Minibinder variants against Schizosaccharomyces pombe Sen15

The target is the probable tRNA-splicing endonuclease subunit Sen15 of Schizosaccharomyces pombe.

Target sequence: MQHNTFLPNDAVEEQKQNPYYGILRAVETDLRLGQRWCELKVHVLDIDLKTKRPLLSGIPVNGQLKDKLQYVLPLYLQETISIEFLSSVFDSMKKLSLPLVKDARGLSGDEFFLYLGIMCSDSTIVYYKITDGLIKPRQNDEE

Starting binder sequence: SEPVKRVSRYALAPEALGGPPSPEMRAKMEADARILLRALLEAALARRGGDPDLVTVTARPQENGTTEYEIVV

A model of the two together, with the target as the first chain:
């Protein structure tokens, strides 16, 4: 079984210096061993120009989204998240040419989602589906 | 002229990737979901100058026994 490296071509010691390395490793282990996702890969997002942030992708083996590529953003619960942060994550994914996952419940076709992978205080990983979308306004002058 | 109205939708839903969550896992999911929701709601309100009439929050039950939250701003 092979773990993906966070920063390709980097030495293991350099990867451990990233402040998100711990949560990345915890979430990756849970996806691989607990949830049994396959084809796990780590992508590097450049959201705030200071620290590179990992994003996991993989393929679930069970459930409604079986065999479809999904994304998990490792996140500490105490991080402040915002609407702008979420938009920046999706924008960074687009810059990397990663195919975004559409929310099947979306009415406009521009609603995308990913999962947050968050460690609880007891080290359990909990997942949250986050949908971000711009609902197309109706053309007001037609009404 | 009448302005074009832009509406953003965000949804937050606890997800049990490996099957139905235990009651203990469900409680953790709901507790942590409230923390995340609070942060998103504070950001949405800040975008609208703190005017709660411009932000809508809806809670819906999910089949896994947890709650999905939707914010429209």
């Amino acid at each position: 079984m092979q773990h993906n490296t966070f920063l390709p071509n980097d030495a293991v010691e350099e990867q451990k210096q990233n402040p998100y390395y711990g949560i990345l490793r915890a979430v990756e282990t849970d996806l691989r061993l607990g949830q049994r996702w396959c084809e796990l890969k780590v992508h590097v997002l450049d959201i705030d120009l200071k620290t590179k942030r990992p994003l996991l992708s993989g393929i679930p083996v069970n459930g409604q989204l079986k065999d479809k590529l999904q994304y998990v953003l490792p996140l500490y619960l105490q991080e402040t998240i915002s609407i702008e942060f979420l938009s920046s994550v999706f924008d960074s994914m687009k810059k990397l040419s990663l195919p975004l996952v559409k929310d099947a419940r979306g009415l406009s076709g521009d609603e995308f989602f990913l999962y947050l992978g968050i460690m609880c205080s007891d080290s359990t990983i909990v997942y949250y589906k986050i949908t971000d979308g711009l609902i197309k306004p109706r053309q007001n002058d037609e009404e | 002229s009448e302005p074009v109205k832009r509406v953003s939708r965000y949804a937050l839903a606890p997800e049990a990737l490996g099957g139905p969550p235990s009651p203990e896992m469900r409680a953790k999911m709901e507790a942590d979901a409230r923390i995340l929701l609070r942060a998103l709601l504070e950001a949405a309100l800040a975008r609208r100058g703190g005017d709660p009439d411009l932000v809508t929050v809806t809670a819906r039950p999910q089949e896994n026994g947890t709650t999905e939250y939707e914010i429209v701003v």

All structures and binding effects described here, however plausible, are computed predictions rather than measurements.

1. The first step applies V7S/A13R/P14A/L17P to the starting design, the initial incumbent. Binder Val7, in strand 1, and Ala13, in the following loop, make backbone hydrogen bonds with target Ile135 and Lys129. Binder Pro14 rests on target Tyr128, and Leu17 on target Gln35, Trp37, Tyr115 and Tyr127. For this variant, predicted affinity falls sharply. No reliable pose emerges, so disrupted strand pairing and loop packing remain conjectures.

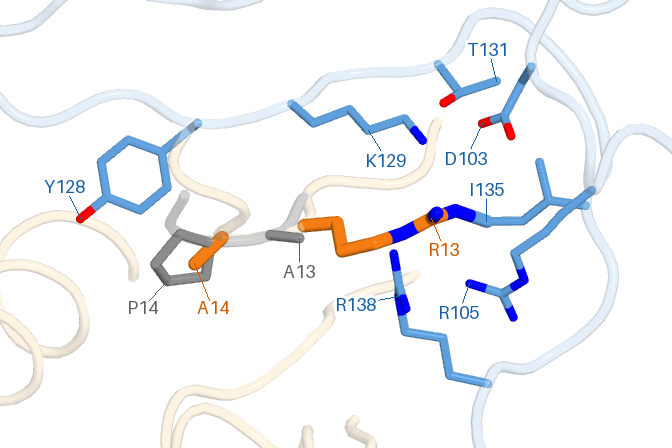
A13R and P14A are shown near target Tyr128, Lys129 and Thr131, with old side chains gray, new ones orange and target residues blue. Here and below, any dashes link polar atoms that lie close in one sampled model; the discussion ignores those that don't recur across predictions.

2. R9Y/D32I/L40I/R47I replaces binder Arg9 and Arg47, which form salt bridges with target Glu111 and Glu84, and helix residues Asp32, against target Leu77, and Leu40, against target Ile81 and Ser82. The affinity prediction is a steep decline from the incumbent. The binder cannot be placed confidently; losing the charge pairs is one possible cause.

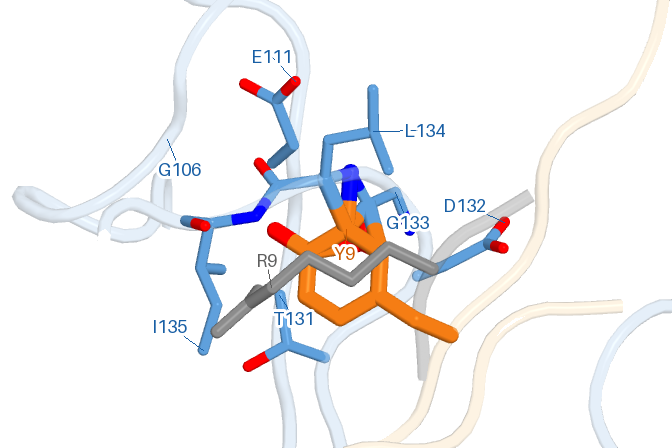
R9Y is shown with target Glu111, Gly133 and Ile135.

3. G18E/A33S changes binder loop residue Gly18, whose backbone hydrogen-bonds to target Gln35, and helix residue Ala33, against target Tyr128. There is reason to expect weaker binding. Both positions keep their partners, but elsewhere binder Leu36 leaves target Ile81 and Glu68 loses its salt bridge to target Arg105, which may explain the cost.

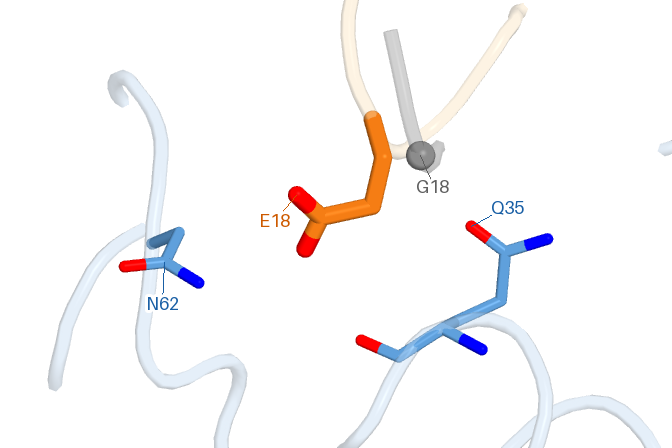
G18E is shown with target Gln35 and Asn62.

4. Y10F/G18E combines the same loop mutation with removal of the hydroxyl from binder Tyr10, a strand residue touching target Ile83 and Asp132. This binder is predicted to bind far more weakly than the incumbent, still the starting design. Without a dependable pose, contacts offer no explanation.

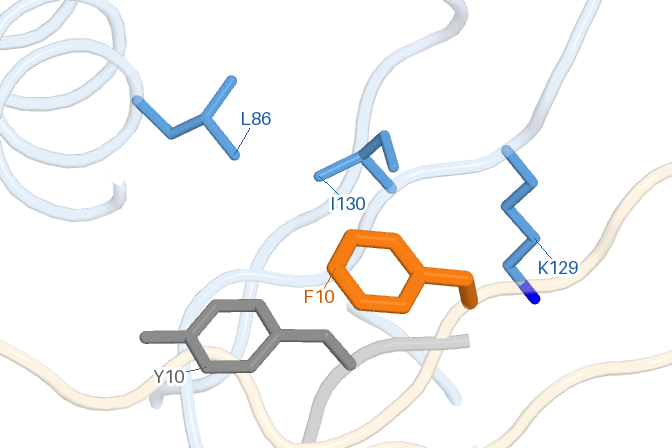
Y10F is shown near target Leu86, Lys129 and Ile130, with the old binder overlaid on the new pose.

5. K5R/S8I/L12P/A43S alters the binder's strand 1 and helix. Lys5 grazes target Pro137, Ser8 grazes target Gly133 and Leu134, Leu12 meets target Tyr128 and Ile130, and Ala43 meets target Ser82. Predicted affinity rises, and this variant becomes the incumbent. Binder Arg5 takes over from Val7 in pairing with the backbone of target Ile135, indicating that the strand slides by two residues. Ile8 nestles among target Ile83, Leu86, Ile130 and Asp132, Pro12 retains target Tyr128, and Ser43 hydrogen-bonds to the backbone of target Ile83. Burying isoleucine in a largely hydrophobic patch plausibly favors the new register, although no mutation is tested alone.

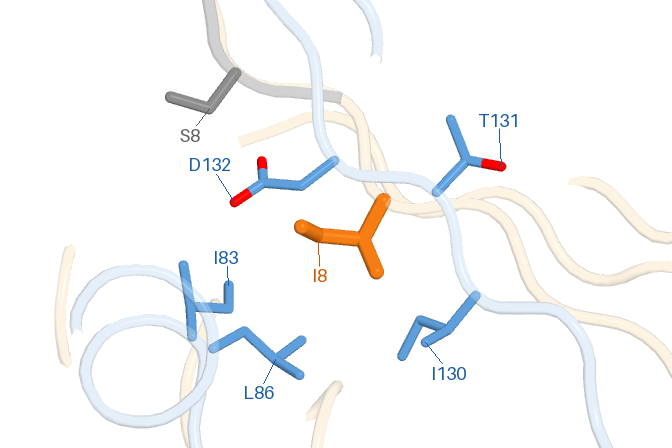
S8I is shown near target Ile83, Leu86 and Ile130, with the old binder overlaid on the new pose.

6. P3V/A44R changes binder loop residue Pro3, which skims target Ile135 and Pro137, and helix residue Ala44, which skims target Ile83. Predicted affinity shows little departure from the incumbent, which stays. Val3 contacts target Pro137 and Arg44 remains marginal, suggesting that these peripheral positions contribute little.

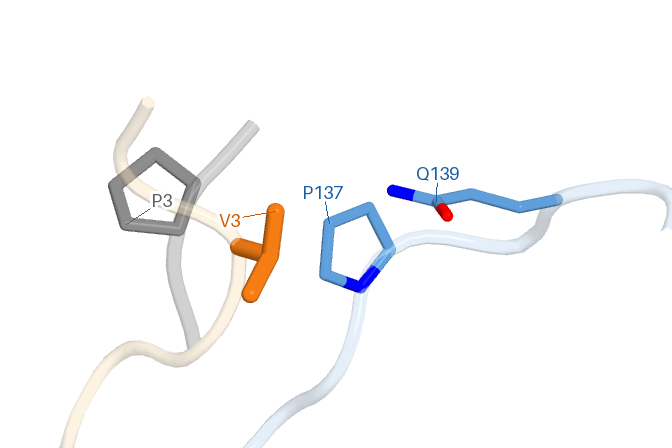
P3V is shown with target Pro137 and Gln139.

7. Y10F/G18E is applied again, with binder Tyr10 now against target Ile130 and Gly18 still bonded to target Gln35. There is reason to expect stronger binding, and both mutations are carried forward. Phe10 reaches target Tyr128. Glu18 keeps the backbone bond, lies against target Gln35 and Arg36, and hydrogen-bonds to target Asn62. The contrast with step 4 probably reflects the shifted strand, which gives the same side chains different surroundings.

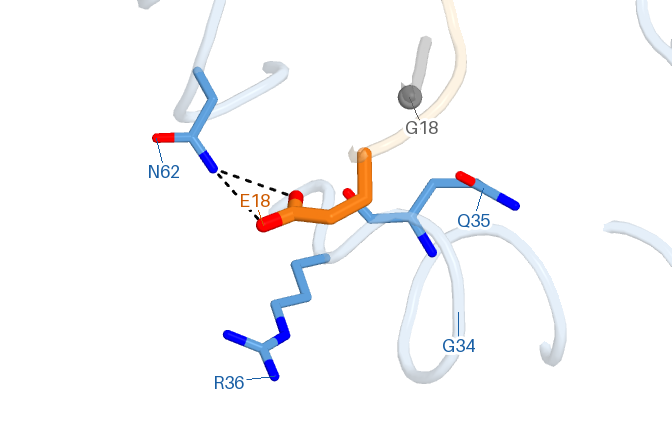
G18E is shown with target Gln35, Arg36 and Asn62.

8. A16I/D32I replaces binder loop residue Ala16, which touches target Tyr127 and bonds through its backbone to target Trp37, and helix residue Asp32, against target Leu77. This binder is predicted to bind slightly more strongly and becomes the incumbent. Ile16 spans target Gln35, Trp37, Tyr115 and Tyr127, while Ile32 covers target Leu77, Ile118, Val126 and Tyr128. Both surfaces seem suited to larger nonpolar side chains, though contacts lost by neighboring binder residues may limit the gain.

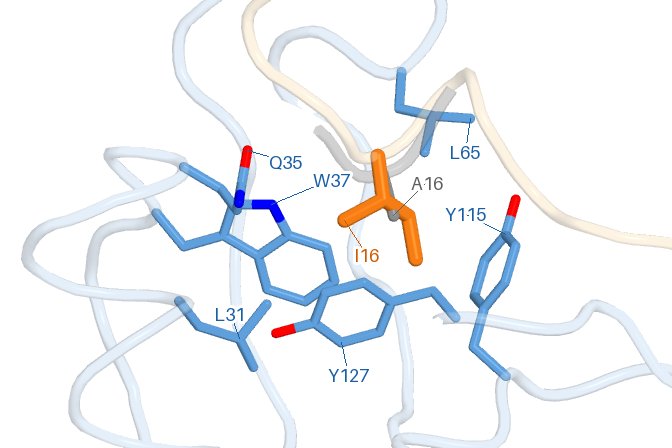
A16I is shown with target Gln35, Trp37, Tyr115 and Tyr127.

9. P3L/I32Y changes binder Pro3, barely reaching target Pro137, and Ile32, on the patch around target Ile118. For this variant, modelled affinity stays about level, and the incumbent remains. Leu3 meets target Pro137. Tyr32 gives up target Val126 but hydrogen-bonds to the backbone of target Leu77, perhaps an even exchange.

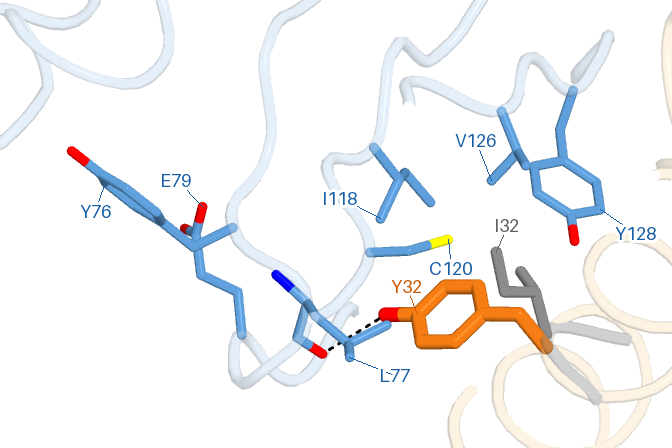
I32Y is shown with target Leu77, Ile118, Val126 and Tyr128.

10. A11M/Q62D alters binder Ala11, backbone-paired with target Lys129, and Gln62 in strand 2, at the edge of target Arg105. The affinity prediction is a slight decline from the incumbent. Met11 keeps the pairing and adds packing against target Lys129, while Asp62 makes no lasting contact. Elsewhere, binder Ile16 loses target Gln35, but the contacts give no clear cause.

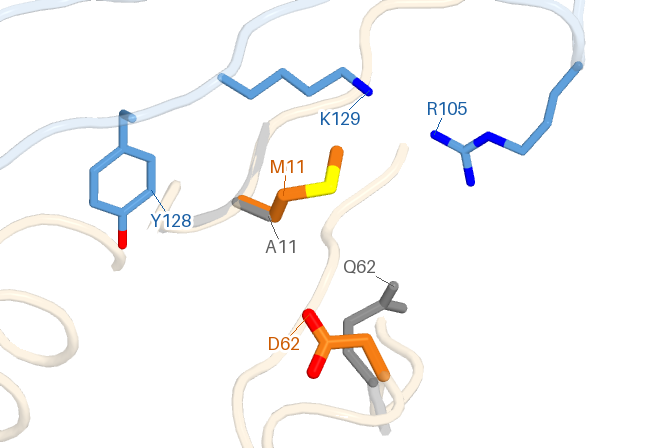
A11M and Q62D are shown with target Arg105, Tyr128 and Lys129.

11. I8S/P12L/I16A/A59G reverts binder Ile8, in the patch around target Leu86, Pro12, on target Tyr128, and Ile16, among the aromatics around target Trp37. It also changes binder Ala59 in strand 2, which has no stable target contact. There is reason to expect weaker binding. The pose shifts and binder Arg5 unpairs from target Ile135. Leu12 adds target Ile130, but Ser8 and Ala16 largely disengage and Gly59 stays out of contact. Lost isoleucine packing is a likely contributor.

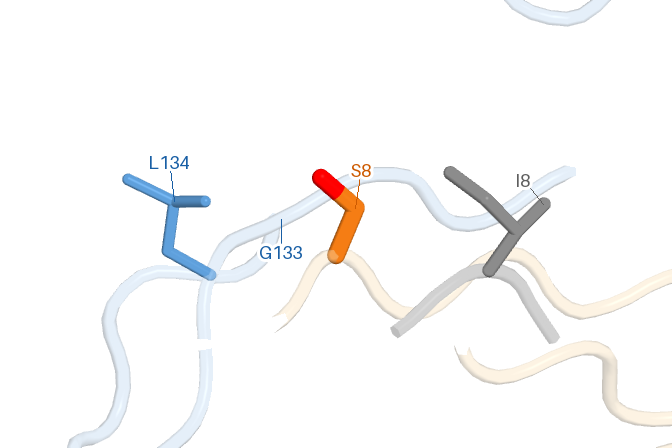
I8S is shown near target Gly133 and Leu134, with the old binder overlaid on the new pose.

12. P12L/E68Q replaces binder Pro12, on target Tyr128, and Glu68 in strand 3, salt-bridged to target Arg105. This binder is predicted to bind more weakly than the incumbent. Leu12 keeps its partner, neutral Gln68 loses the bridge, and binder Ile8 slips from target Leu86 and Ile130. Either the missing charge or a less well seated strand could be responsible.

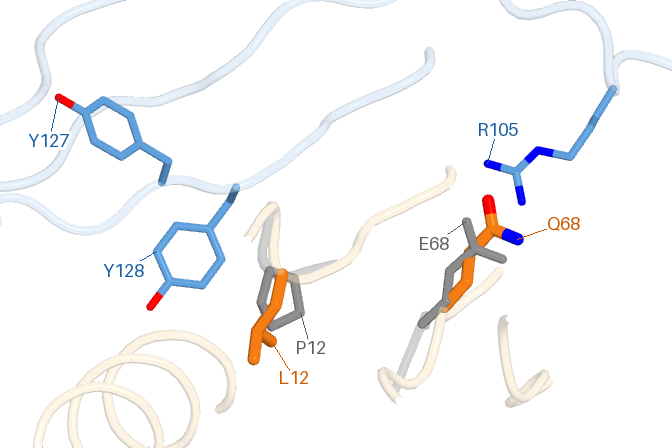
P12L and E68Q are shown with target Arg105, Tyr127 and Tyr128.

13. V7S/E15Q changes binder Val7, backbone-paired with target Gly133 and touching target Ile135, and loop residue Glu15, against target Leu65 and hydrogen-bonded to target Tyr115. For this variant, computed affinity stays roughly level, and the incumbent is kept. Ser7 and Gln15 preserve those interactions, which apparently need neither valine's branching nor glutamate's charge.

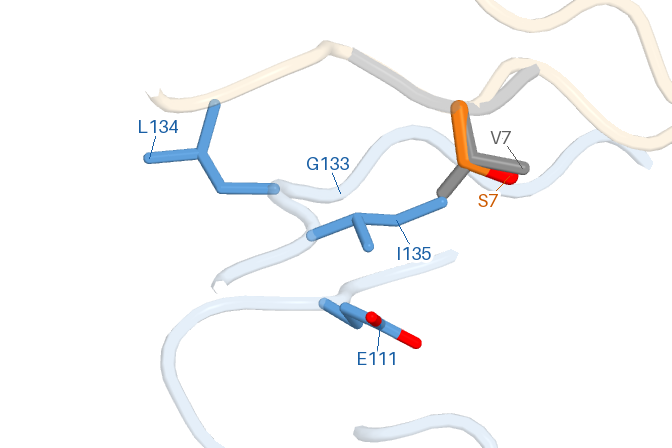
V7S is shown with target Gly133, Leu134 and Ile135.

14. V7A/I16L/I32V/I35L exchanges nonpolar side chains at binder Val7, beside target Ile135, Ile16, beside target Trp37 and its neighbors, and Ile32 and Ile35, both on target Leu77. Predicted affinity shows no clear departure from the incumbent. Ala7 keeps its backbone pairing and Leu35 its contact, while Leu16 loses target Tyr115 and Val32 loses target Leu77. Most packing survives, which probably explains the tolerance.

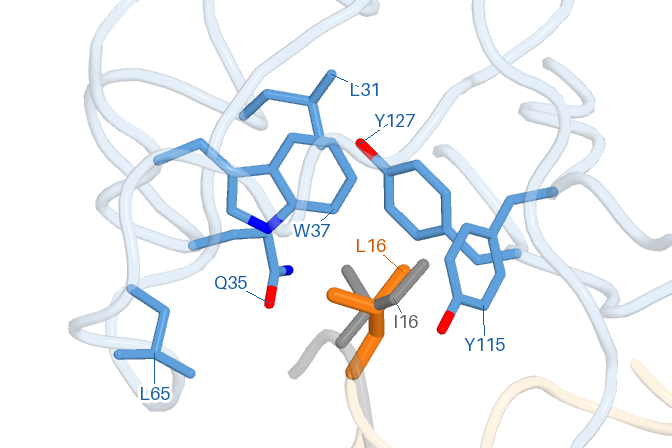
I16L is shown with target Gln35, Trp37, Tyr115 and Tyr127.

The best design overall is the incumbent from step 8, carrying K5R/S8I/Y10F/L12P/A16I/G18E/D32I/A43S. It is predicted to bind far more strongly than the start, with a confidently modelled interface.

Final binder sequence: SEPVRRVIRFAPAPEILEGPPSPEMRAKMEAIARILLRALLESALARRGGDPDLVTVTARPQENGTTEYEIVV

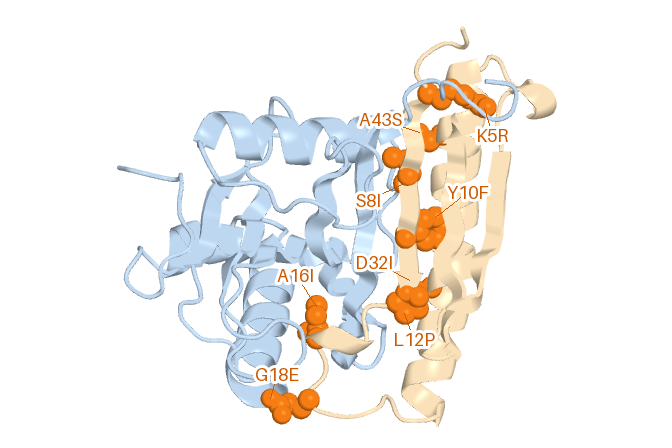
The final complex is shown with the target pale blue, the binder pale orange and side chains that differ from the start as orange spheres.

The predictions favor a binder whose residues 5, 7, 9, 11 and 13 pair through their backbones along target Ile135 to Tyr127. Around that pairing, they favor isoleucine at binder position 8 for the patch at target Leu86, Phe10 and Pro12 against target Tyr128, a bulky aliphatic residue at 16 beside target Trp37, and a hydrophobic residue at 32 over target Ile118. Polar support comes from binder Glu18 and Ser43, and from salt bridges linking binder Arg9, Arg47 and Glu68 to target Glu111, Glu84 and Arg105. Binder positions 3, 7, 15 and 44 tolerate the substitutions tried in this register.

The predictions disfavor variants that shrink positions 8 and 16 to serine and alanine, neutralize those salt-bridging residues, or rework the loop with Arg13 and Pro17. Each preference is inferred from combined mutations and may change with the strand's register.